Student: The target is a cupin domain-containing protein from Bacteroidota, possibly a single domain of it: MKMMSLTMVGSSVIPFFANASTNEPSDFFDESPKAIHIKNGAGKKGIVGGMDLIFKLTKAQTGGHMGCDEVTMKPGFLGAPPHLHKTFDEICYVLEGTVNIMVGDEVFEVNAGDWHLRPKGVVHTFWNAGKQNTRFLDIYIPGGHEQYMMDLASLFENNNKPKPADFVALANKHDIVFSWEKLAGILEKYKVHL

The starting binder is an antibody Fv, numbered sequentially along each chain: VH: EVQLQQSGAELVKPGASVKLSCKASGYDITRSPIYWVKQRPGQGPEWIGEIHELFEYQKFNEKFKSKATLTVDKSSSTAYIQLSSLTSEDSAVYYCSSKSPDLKTLGILDYWGQGTTLTVSS VL: DVVMTQTPKFLLVSAGDRVTITCKASQSVFRQLAWYQQKPGQSPKLLIYYASTRYTGVPDRFTGSGYGTDFTFTISAVQAEDLAVYFCQQTLTNVVTFGGGTKLEIK

Structure prediction before any mutation:
């Protein structure tokens, strides 16, 4: 009977231990990834001005890679004052209607089925100038901005009207830099309101 | 056209306080923050802080947080800076400035006052 | 805070010379950088914003370039009236920071 050497399997064969005992390093044992299924219309809800938000995937759920919410925005609303982010890009995918997006001094009409990128480091804003609701995904890469949106929605809970100081305090905790000097001109030119 | 007209030169003693003014014309003082800047001779400007009247919002460079107080009188379209506990290190030209509402000039201090020279001398 | 490091601090040149001034940011500011001219006894005047865009009325001899952390300001053929202090400003953050300035003198 010929004995085969198992030298190649010595490091690749893990025997079963009936009573294995280890002092686990915090990252030694790989936890299996878990699938996440969020059905249409499901997710934590929030309201910011003229926008109804459904929070979908978060930074924590994606290993830091992205965050995402679904937005329904009423006609005539500006989604946010003009602002920029330093650390993440925003991707918009329009599901229904049209959203207008300004990046720098360029304005885009983003229709259902269109994709749009708002890059970090550039001032941007968005609005619904149409007569119907628009519905779109906002995707943040990497994740984190969804937490700002949740915190912002919390300021409006129970029909509260947040004070200016509340917005400033919140912005200081997050990656958002407002261009306040541009706001009045946008509202006037595009006939929208917050 | 937008103008930021500042008050005249000040000569003050150490330990005193001084209040400098910046009057805006051709400009709605509520549409943009008013910025205050310190500049010593031969050096670049140093930001002190900003005040946005409409949002009751102020922000300071930490270096100046206990030195400077910012206010706005909307009825006279005038911004003020009060500097307290003056020392010779406070001797400088002080500017007020603001950003253009022009959608094409992002984050830029377009409008500058002529500056107020402050001399702190014993 | 974003620290802006400007070089050189001083230049003495002849009319017609090419001048180059640099600013380095301690972290990326993308294209959010402006250049100012401050003539003796005057307030600063905006020359260039968004790294390379000339402000209205600024002569073609003034140019800017760069992205991220490294920015360059150039005067292609210096004129006597260009005697001034030049400085940069990053416009990315709400904490306003300027470069230390470059004094340009003309023989």
């Amino acid at each position: 009977m010929k004995m085969m050497s198992l030298t190649m399997v010595g490091s690749s064969v893990i025997p079963f231990f009936a009573n294995a005992s280890t002092n686990e390093p915090s990252d030694f044992f790989d936890e299996s990834p878990k699938a996440i299924h969020i059905k249409n219309g499901a997710g934590k809800k929030g309201i910011v001005g003229g926008m109804d938000l459904i929070f979908k995937l978060t930074k924590a759920q994606t290993g830091g890679h992205m965050g995402c919410d679904e937005v329904t925005m009423k006609p005539g609303f500006l989604g946010a004052p003009p602002h920029l982010h330093k650390t993440f890009d925003e991707i918009c995918y329009v599901l229904e209607g049209t959203v207008n997006i300004m990046v720098g001094d360029e304005v885009f009409e983003v229709n259902a089925g269109d994709w749009h990128l708002r890059p970090k480091g550039v001032v941007h804003t968005f609005w619904n100038a149409g007569k119907q609701n628009t519905r779109f995904l906002d995707i943040y890469i990497p994740g984190g901005h969804e937490q700002y949106m949740m915190d912002l929605a919390s300021l409006f809970e129970n029909n509260n009207k947040p004070k200016p100081a509340d917005f400033v305090a919140l912005a200081n905790k997050h990656d958002i830099v407002f261009s306040w000097e541009k706001l009045a001109g946008i509202l006037e030119k595009y006939k929208v309101h917050l | 056209e937008v103008q930021l007209q500042q008050s005249g030169a000040e000569l003050v003693k150490p330990g005193a306080s001084v209040k400098l003014s910046c009057k805006a014309s051709g400009y709605d003082i509520t549409r943009s923050p008013i910025y205050w800047v310190k500049q010593r001779p031969g050096q670049g400007p140093e930001w002190i802080g900003e005040i946005h009247e409409l949002f009751e919002y102020q922000k300071f460079n930490e270096k100046f947080k206990s030195k400077a107080t910012l206010t706005v009188d909307k009825s006279s379209s005038t911004a003020y800076i009060q500097l307290s506990s003056l020392t010779s290190e406070d001797s400088a030209v002080y500017y007020c400035s603001s950003k253009s509402p022009d959608l094409k000039t992002l984050g830029i201090l377009d409008y500058w006052g002529q500056g107020t020279t402050l001399t702190v001398s014993s | 805070d974003v620290v802006m490091t400007q070089t050189p601090k001083f230049l003495l040149v002849s009319a017609g010379d090419r001048v180059t001034i640099t600013c380095k940011a301690s972290q990326s500011v993308f294209r959010q950088l402006a250049w100012y001219q401050q003539k003796p006894g005057q307030s600063p005047k905006l020359l260039i914003y968004y790294a390379s865009t000339r402000y209205t009325g600024v002569p073609d001899r003034f140019t800017g370039s760069g992205y991220g952390t490294d920015f360059t300001f150039t005067i292609s053929a210096v004129q006597a009236e260009d005697l001034a202090v030049y400085f940069c400003q990053q416009t990315l953050t709400n904490v306003v920071t300027f470069g230390g300035g470059t004094k340009l003198e003309i023989k």

Where do they meet?

Tutor: Every structure and change in binding here is computed, with nothing measured. The heavy chain meets target Trp180, Glu181 and the following helix, with heavy His52 and Phe55 against the tryptophan. Light Phe30, Gln32 and Leu92 cover target loops around Leu84, Lys86 and Gly121. Each step is compared with the reference, the best design so far.

Student: What do heavy E56D, heavy K99T and light L92F do?

Tutor: They are predicted to diminish binding greatly. In the reference, heavy Lys99 lies against target Glu181, light Leu92 meets target Leu84 and Lys86, and heavy Glu56 has no steady partner. Losing a positive charge beside glutamate could hurt, but the variant cannot be placed reliably.

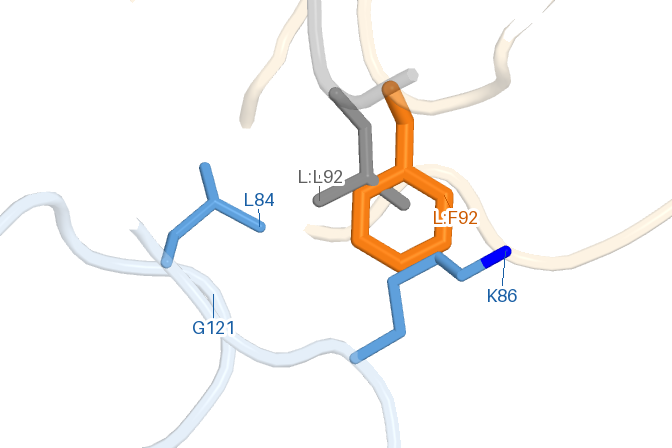
Light L92F overlaid on the reference pose near target Leu84, Lys86 and Gly121, with the old side chain gray, the new orange and the target blue. These views use one predicted model apiece and draw its polar contacts as dashes; the text goes by what most predictions agree on, which may be fewer bonds.

Student: And heavy K59H with light Y50D and N94P?

Tutor: Predicted binding is sharply reduced. The original residues only graze the target: heavy Lys59 at Asn172, light Tyr50 at Val122, and light Asn94 at Val177 and Phe178. No dependable pose emerges, and such faint contacts don't explain the loss.

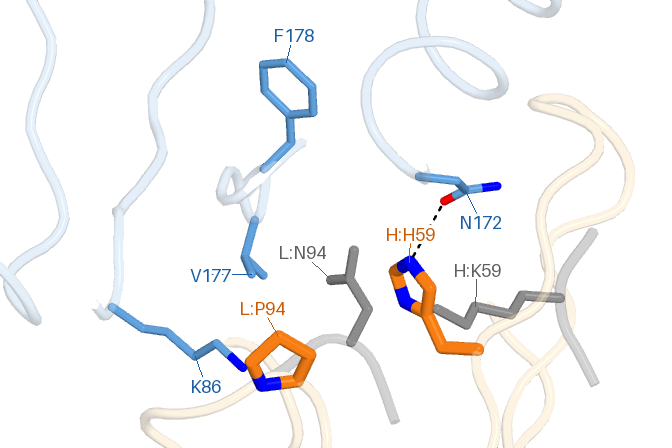
Light N94P and heavy K59H with target Lys86, Asn172, Val177 and Phe178.

Student: What about heavy L103V with light Q32E and Y50T?

Tutor: That variant is far less likely to bind, by the model, and its placement is uncertain. Heavy Leu103 rests on target Lys182 and Ile186, which valine may not reach. Light Gln32 hydrogen-bonds to the backbone of target Gly121, and glutamate lacks its amide donor.

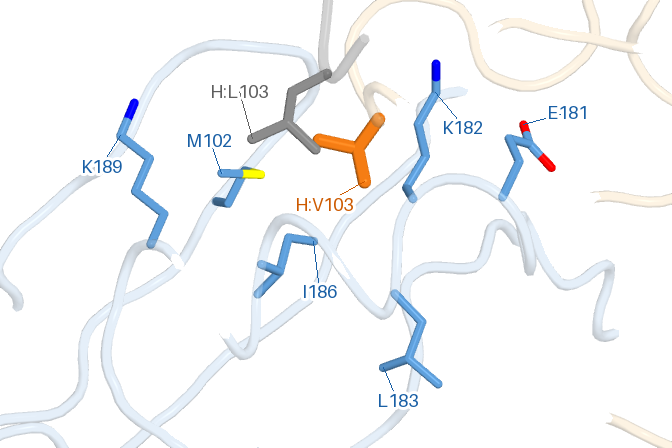
Heavy L103V overlaid on the reference pose near target Lys182, Ile186 and Lys189.

Student: Heavy T105Q and L106H, plus light L92W?

Tutor: Predicted binding falls steeply, leaving no trustworthy pose. In the reference, heavy Thr105 bonds through its backbone to target Lys182, and heavy Leu106 touches target Val123. Histidine may be too polar there, or tryptophan too bulky beside target Leu84.

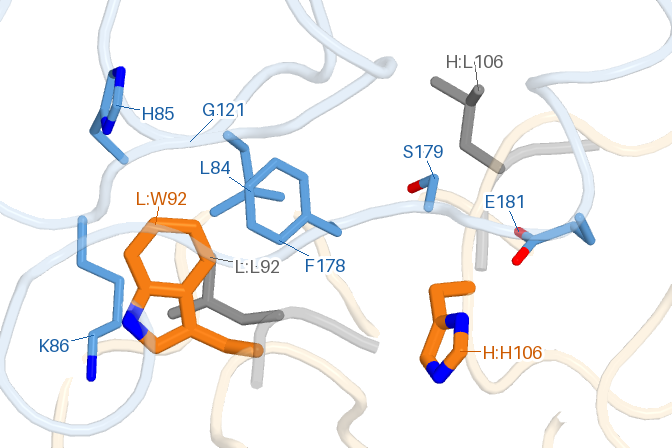
Light L92W and heavy L106H overlaid on the reference pose near target Leu84, Lys86, Phe178 and Glu181.

Student: How do heavy F55Y and light L92I fare?

Tutor: Predicted binding is improved, and this becomes the reference. Both conservative mutations keep their partners: heavy Tyr55 has target Pro164, Trp180 and Leu183, and light Ile92 has target Leu84 and Lys86. Elsewhere, heavy Pro101 gains target Glu181, heavy Leu106 gains target Val177, and heavy Leu103 trades target Lys182 and Ile186 for Asp105. That resettling may help, but neither mutation can be credited alone.

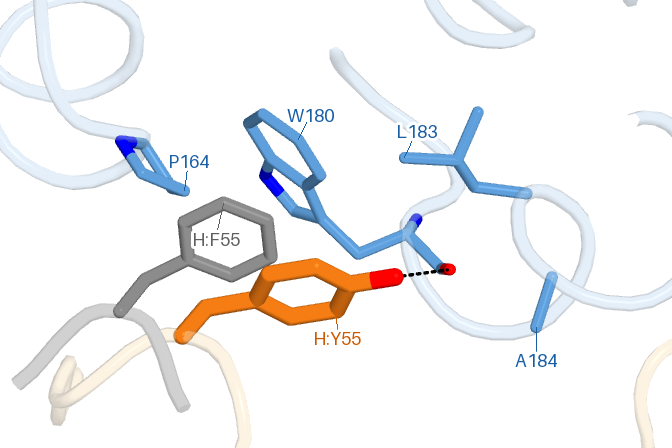
Heavy F55Y with target Pro164, Trp180, Leu183 and Ala184.

Student: What follows from heavy S32Y and S100L with light I92F?

Tutor: A large drop in predicted binding, with no clear pose. Both heavy serines sit just at the edge of target Glu181, while light Ile92 fits against target Leu84 and Lys86. Every replacement is bigger, so crowding is plausible.

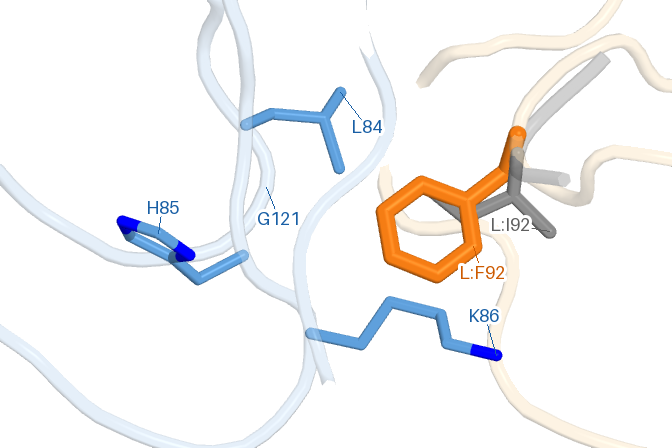
Light I92F overlaid on the reference pose near target Leu84, His85, Lys86 and Gly121.

Student: And heavy K104P with light Q32N and I92F?

Tutor: These are predicted to diminish binding severely, and the new contacts are unresolved. Heavy Lys104 lies along target Gly104 and Asp105, where proline could distort the binder's loop. Asparagine may be too short to keep light Gln32's bond to target Gly121, and phenylalanine again enlarges light 92.

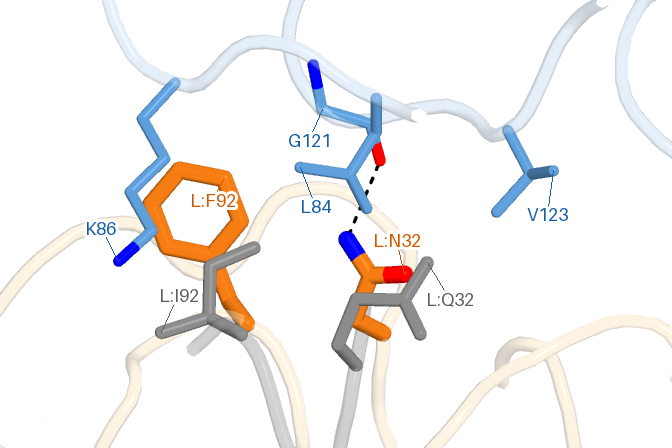
Light I92F and Q32N with target Leu84, Lys86, Gly121 and Val123.

Student: What about heavy H52V, P101A and L109K?

Tutor: They are predicted to boost binding greatly, and all carry into the new reference. The pose shifts. Heavy Val52 keeps histidine's contact with target Trp180, heavy 101 moves from target Glu181 to Lys182, and heavy 109 has no steady contact before or after.

Heavy Pro33 gains target Trp180, and heavy Tyr55 gains target Leu194. Heavy Arg31 exchanges a salt bridge with target Glu188 for contact with Ala184, heavy Asp102 loses its backbone bond to target Lys182, and heavy Leu103 leaves target Asp105. Perhaps smaller side chains and a freer loop allow a closer fit.

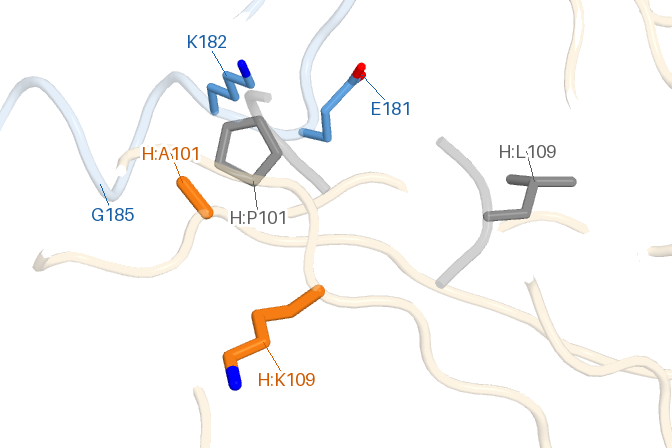
Heavy P101A and L109K near target Glu181, Lys182 and Gly185, with the old binder overlaid on the new pose.

Student: What happens with heavy L103E and L106Q?

Tutor: Predicted binding is much reduced. Heavy Leu103 now lies against target Gly185 and Glu188, so glutamate puts like charges together. Heavy Leu106 nestles among target Ile186, Lys189 and Tyr190, whereas glutamine merely brushes Asp105 and Lys189. This helix face appears to prefer nonpolar partners despite its charged residues.

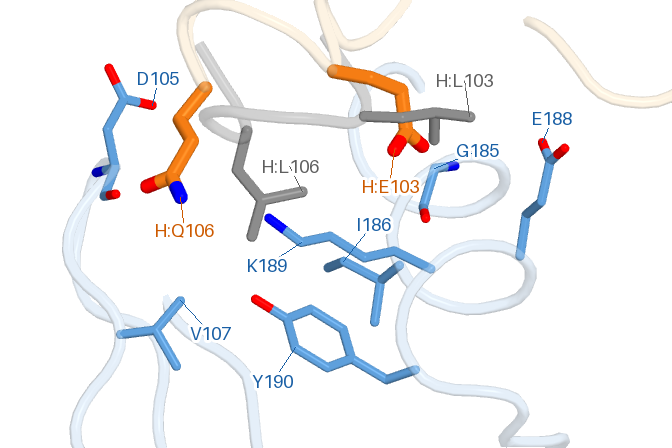
Heavy L106Q and L103E with target Ile186, Glu188, Lys189 and Tyr190.

Student: And heavy L106I with light I92R?

Tutor: By the model, this is far less likely to bind, and no pose is convincing. Isoleucine's different branching may spoil heavy Leu106's fit beside target Ile186, or arginine at light 92 may repel target Lys86. This step cannot separate them.

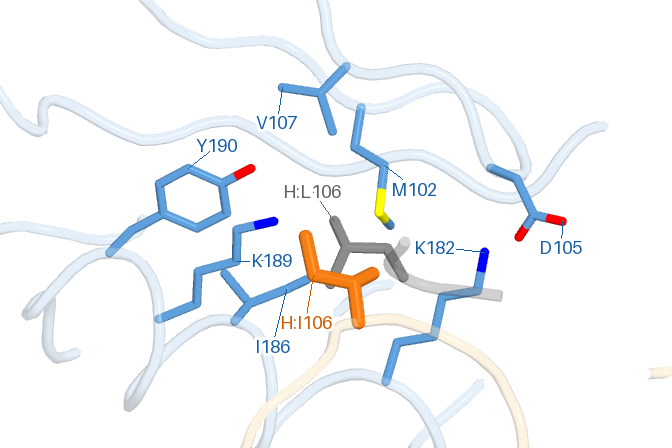
Heavy L106I with target Lys182, Ile186, Lys189 and Tyr190.

Student: What do heavy V52H, Y55F and A101P give?

Tutor: Greatly reduced predicted binding. These restore starting residues. Heavy His52 still meets target Trp180, but heavy 55 trades target Leu183 and Leu194 for Pro164 and Val168, and heavy 101 moves from target Lys182 to Ala184 and Gly185. Heavy Lys109 remains, which suggests it cannot sustain the earlier gain by itself.

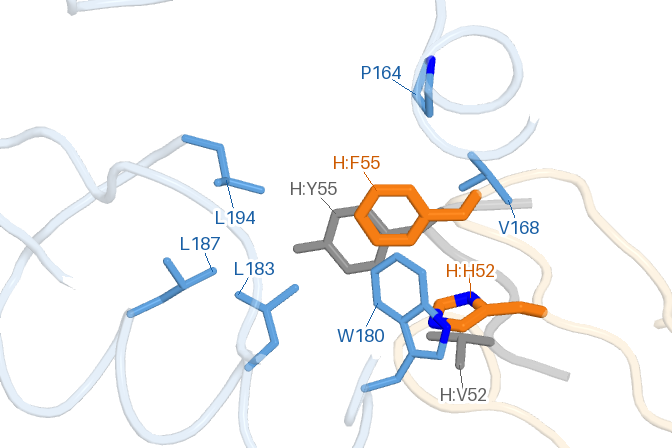
Heavy Y55F and V52H with target Pro164, Val168, Trp180, Leu183 and Leu194.

Student: How about heavy Y57R, A101S and L103H?

Tutor: They are predicted to diminish binding markedly. Heavy Tyr57 covers target Val168, Phe178 and Trp180, while arginine meets Phe167 and Trp180. Heavy His103 keeps target Glu188 but loses Gly185 and the backbone bond to Lys189. Heavy Ser101 adds hydrogen bonds to the target backbone at Glu181 and Lys182, apparently too little compensation.

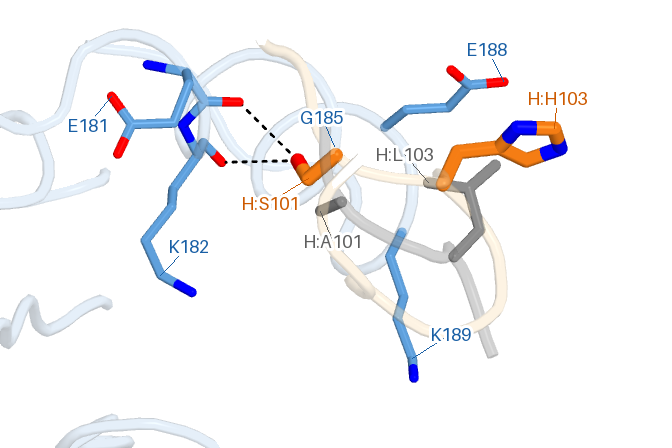
Heavy A101S and L103H with target Glu181, Lys182, Gly185, Glu188 and Lys189.

Student: Heavy A101T with light Y49R?

Tutor: Predicted binding is essentially unchanged, so the reference stays. Heavy Thr101 swaps contact with target Lys182 for Gly185 and a bond to Glu181's backbone. Light Arg49 replaces tyrosine's hydrogen bond to target Asp105 with a salt bridge, but approaches the positive target Lys182. Gains and costs may cancel.

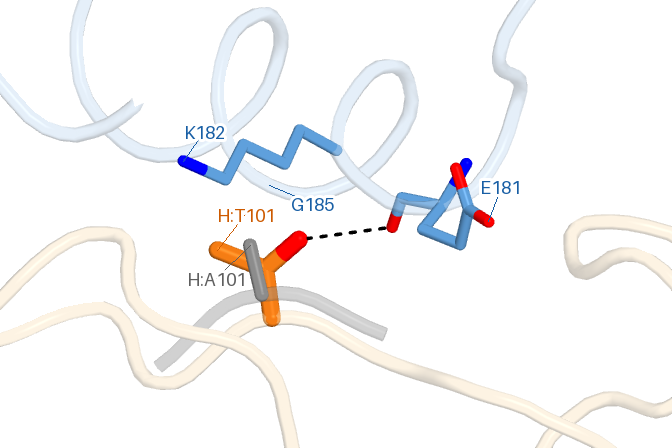
Heavy A101T with target Glu181, Lys182 and Gly185.

Student: What of heavy Y57R with light Y50Q and T93G?

Tutor: Predicted binding drops heavily, without a credible pose. Heavy Tyr57's ring leaves the patch around target Trp180, and light Tyr50's leaves target Gly104 and Asp105. Light Thr93 makes only glancing contact, so the lost rings seem likelier causes.

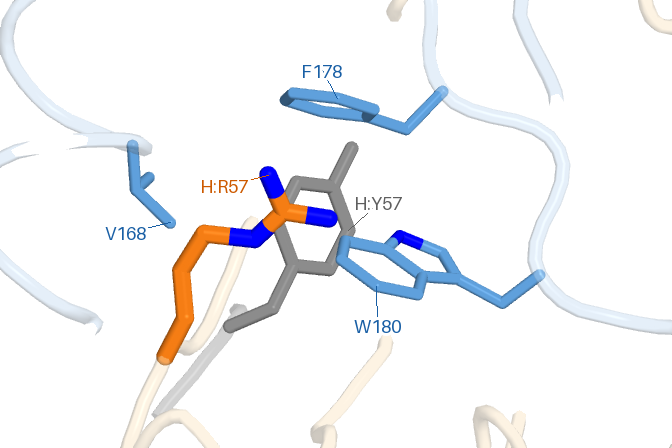
Heavy Y57R overlaid on the reference pose near target Val168, Phe178 and Trp180.

Student: And heavy G107K with light T93S and N94M?

Tutor: The variant is about as likely to bind, by the model, and is not kept. Heavy Lys107 touches target Asp105 more fully than glycine does, while heavy Lys59 loses its hydrogen bond to target Asn172. Both light positions remain marginal, which may explain their tolerance.

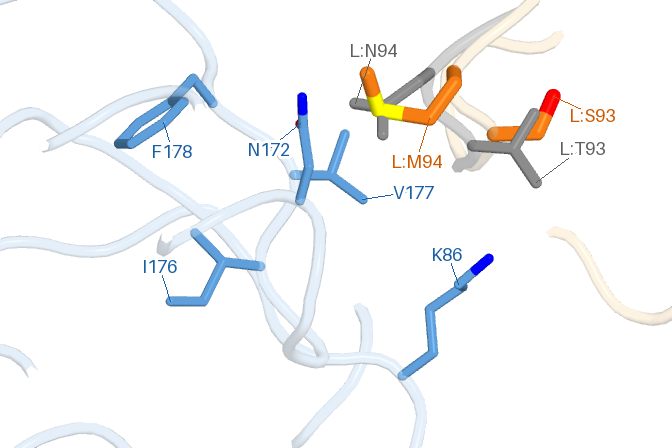
Light N94M and T93S with target Lys86, Asn172, Ile176, Val177 and Phe178.

Student: Which design is best overall?

Tutor: The one carrying heavy H52V, F55Y, P101A and L109K with light L92I, whose predicted binding is greatly improved over the start: VH: EVQLQQSGAELVKPGASVKLSCKASGYDITRSPIYWVKQRPGQGPEWIGEIVELYEYQKFNEKFKSKATLTVDKSSSTAYIQLSSLTSEDSAVYYCSSKSADLKTLGIKDYWGQGTTLTVSS VL: DVVMTQTPKFLLVSAGDRVTITCKASQSVFRQLAWYQQKPGQSPKLLIYYASTRYTGVPDRFTGSGYGTDFTFTISAVQAEDLAVYFCQQTITNVVTFGGGTKLEIK

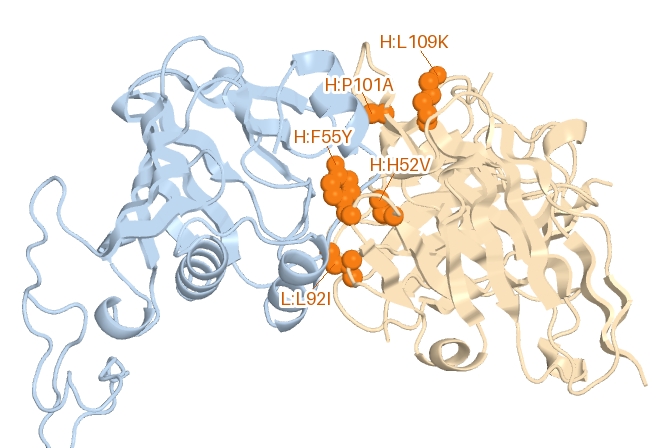
The final complex, with the target pale blue, the binder pale orange and side chains that differ from the start as orange spheres.

Student: So what does this target want from a binder?

Tutor: The predictions favor nonpolar and aromatic cover around target Trp180, from compact heavy Pro33 and Val52 and the rings of heavy Tyr55 and Tyr57. Along the target helix, they favor leucines at heavy 103 and 106, backbone hydrogen bonds to target Lys182 and Lys189, and a small residue at heavy 101, alanine or possibly threonine. In the light chain, they favor Gln32 bonding to target Gly121, aliphatic Ile92 against target Leu84 and Lys86, and rings at 30 and 50 against the target loops.

They discourage aromatics or arginine at light 92, arginine at heavy 57, and polar replacements for those heavy leucines, including a negative charge beside target Glu188. Since every step combines mutations, these preferences for single positions remain inferences.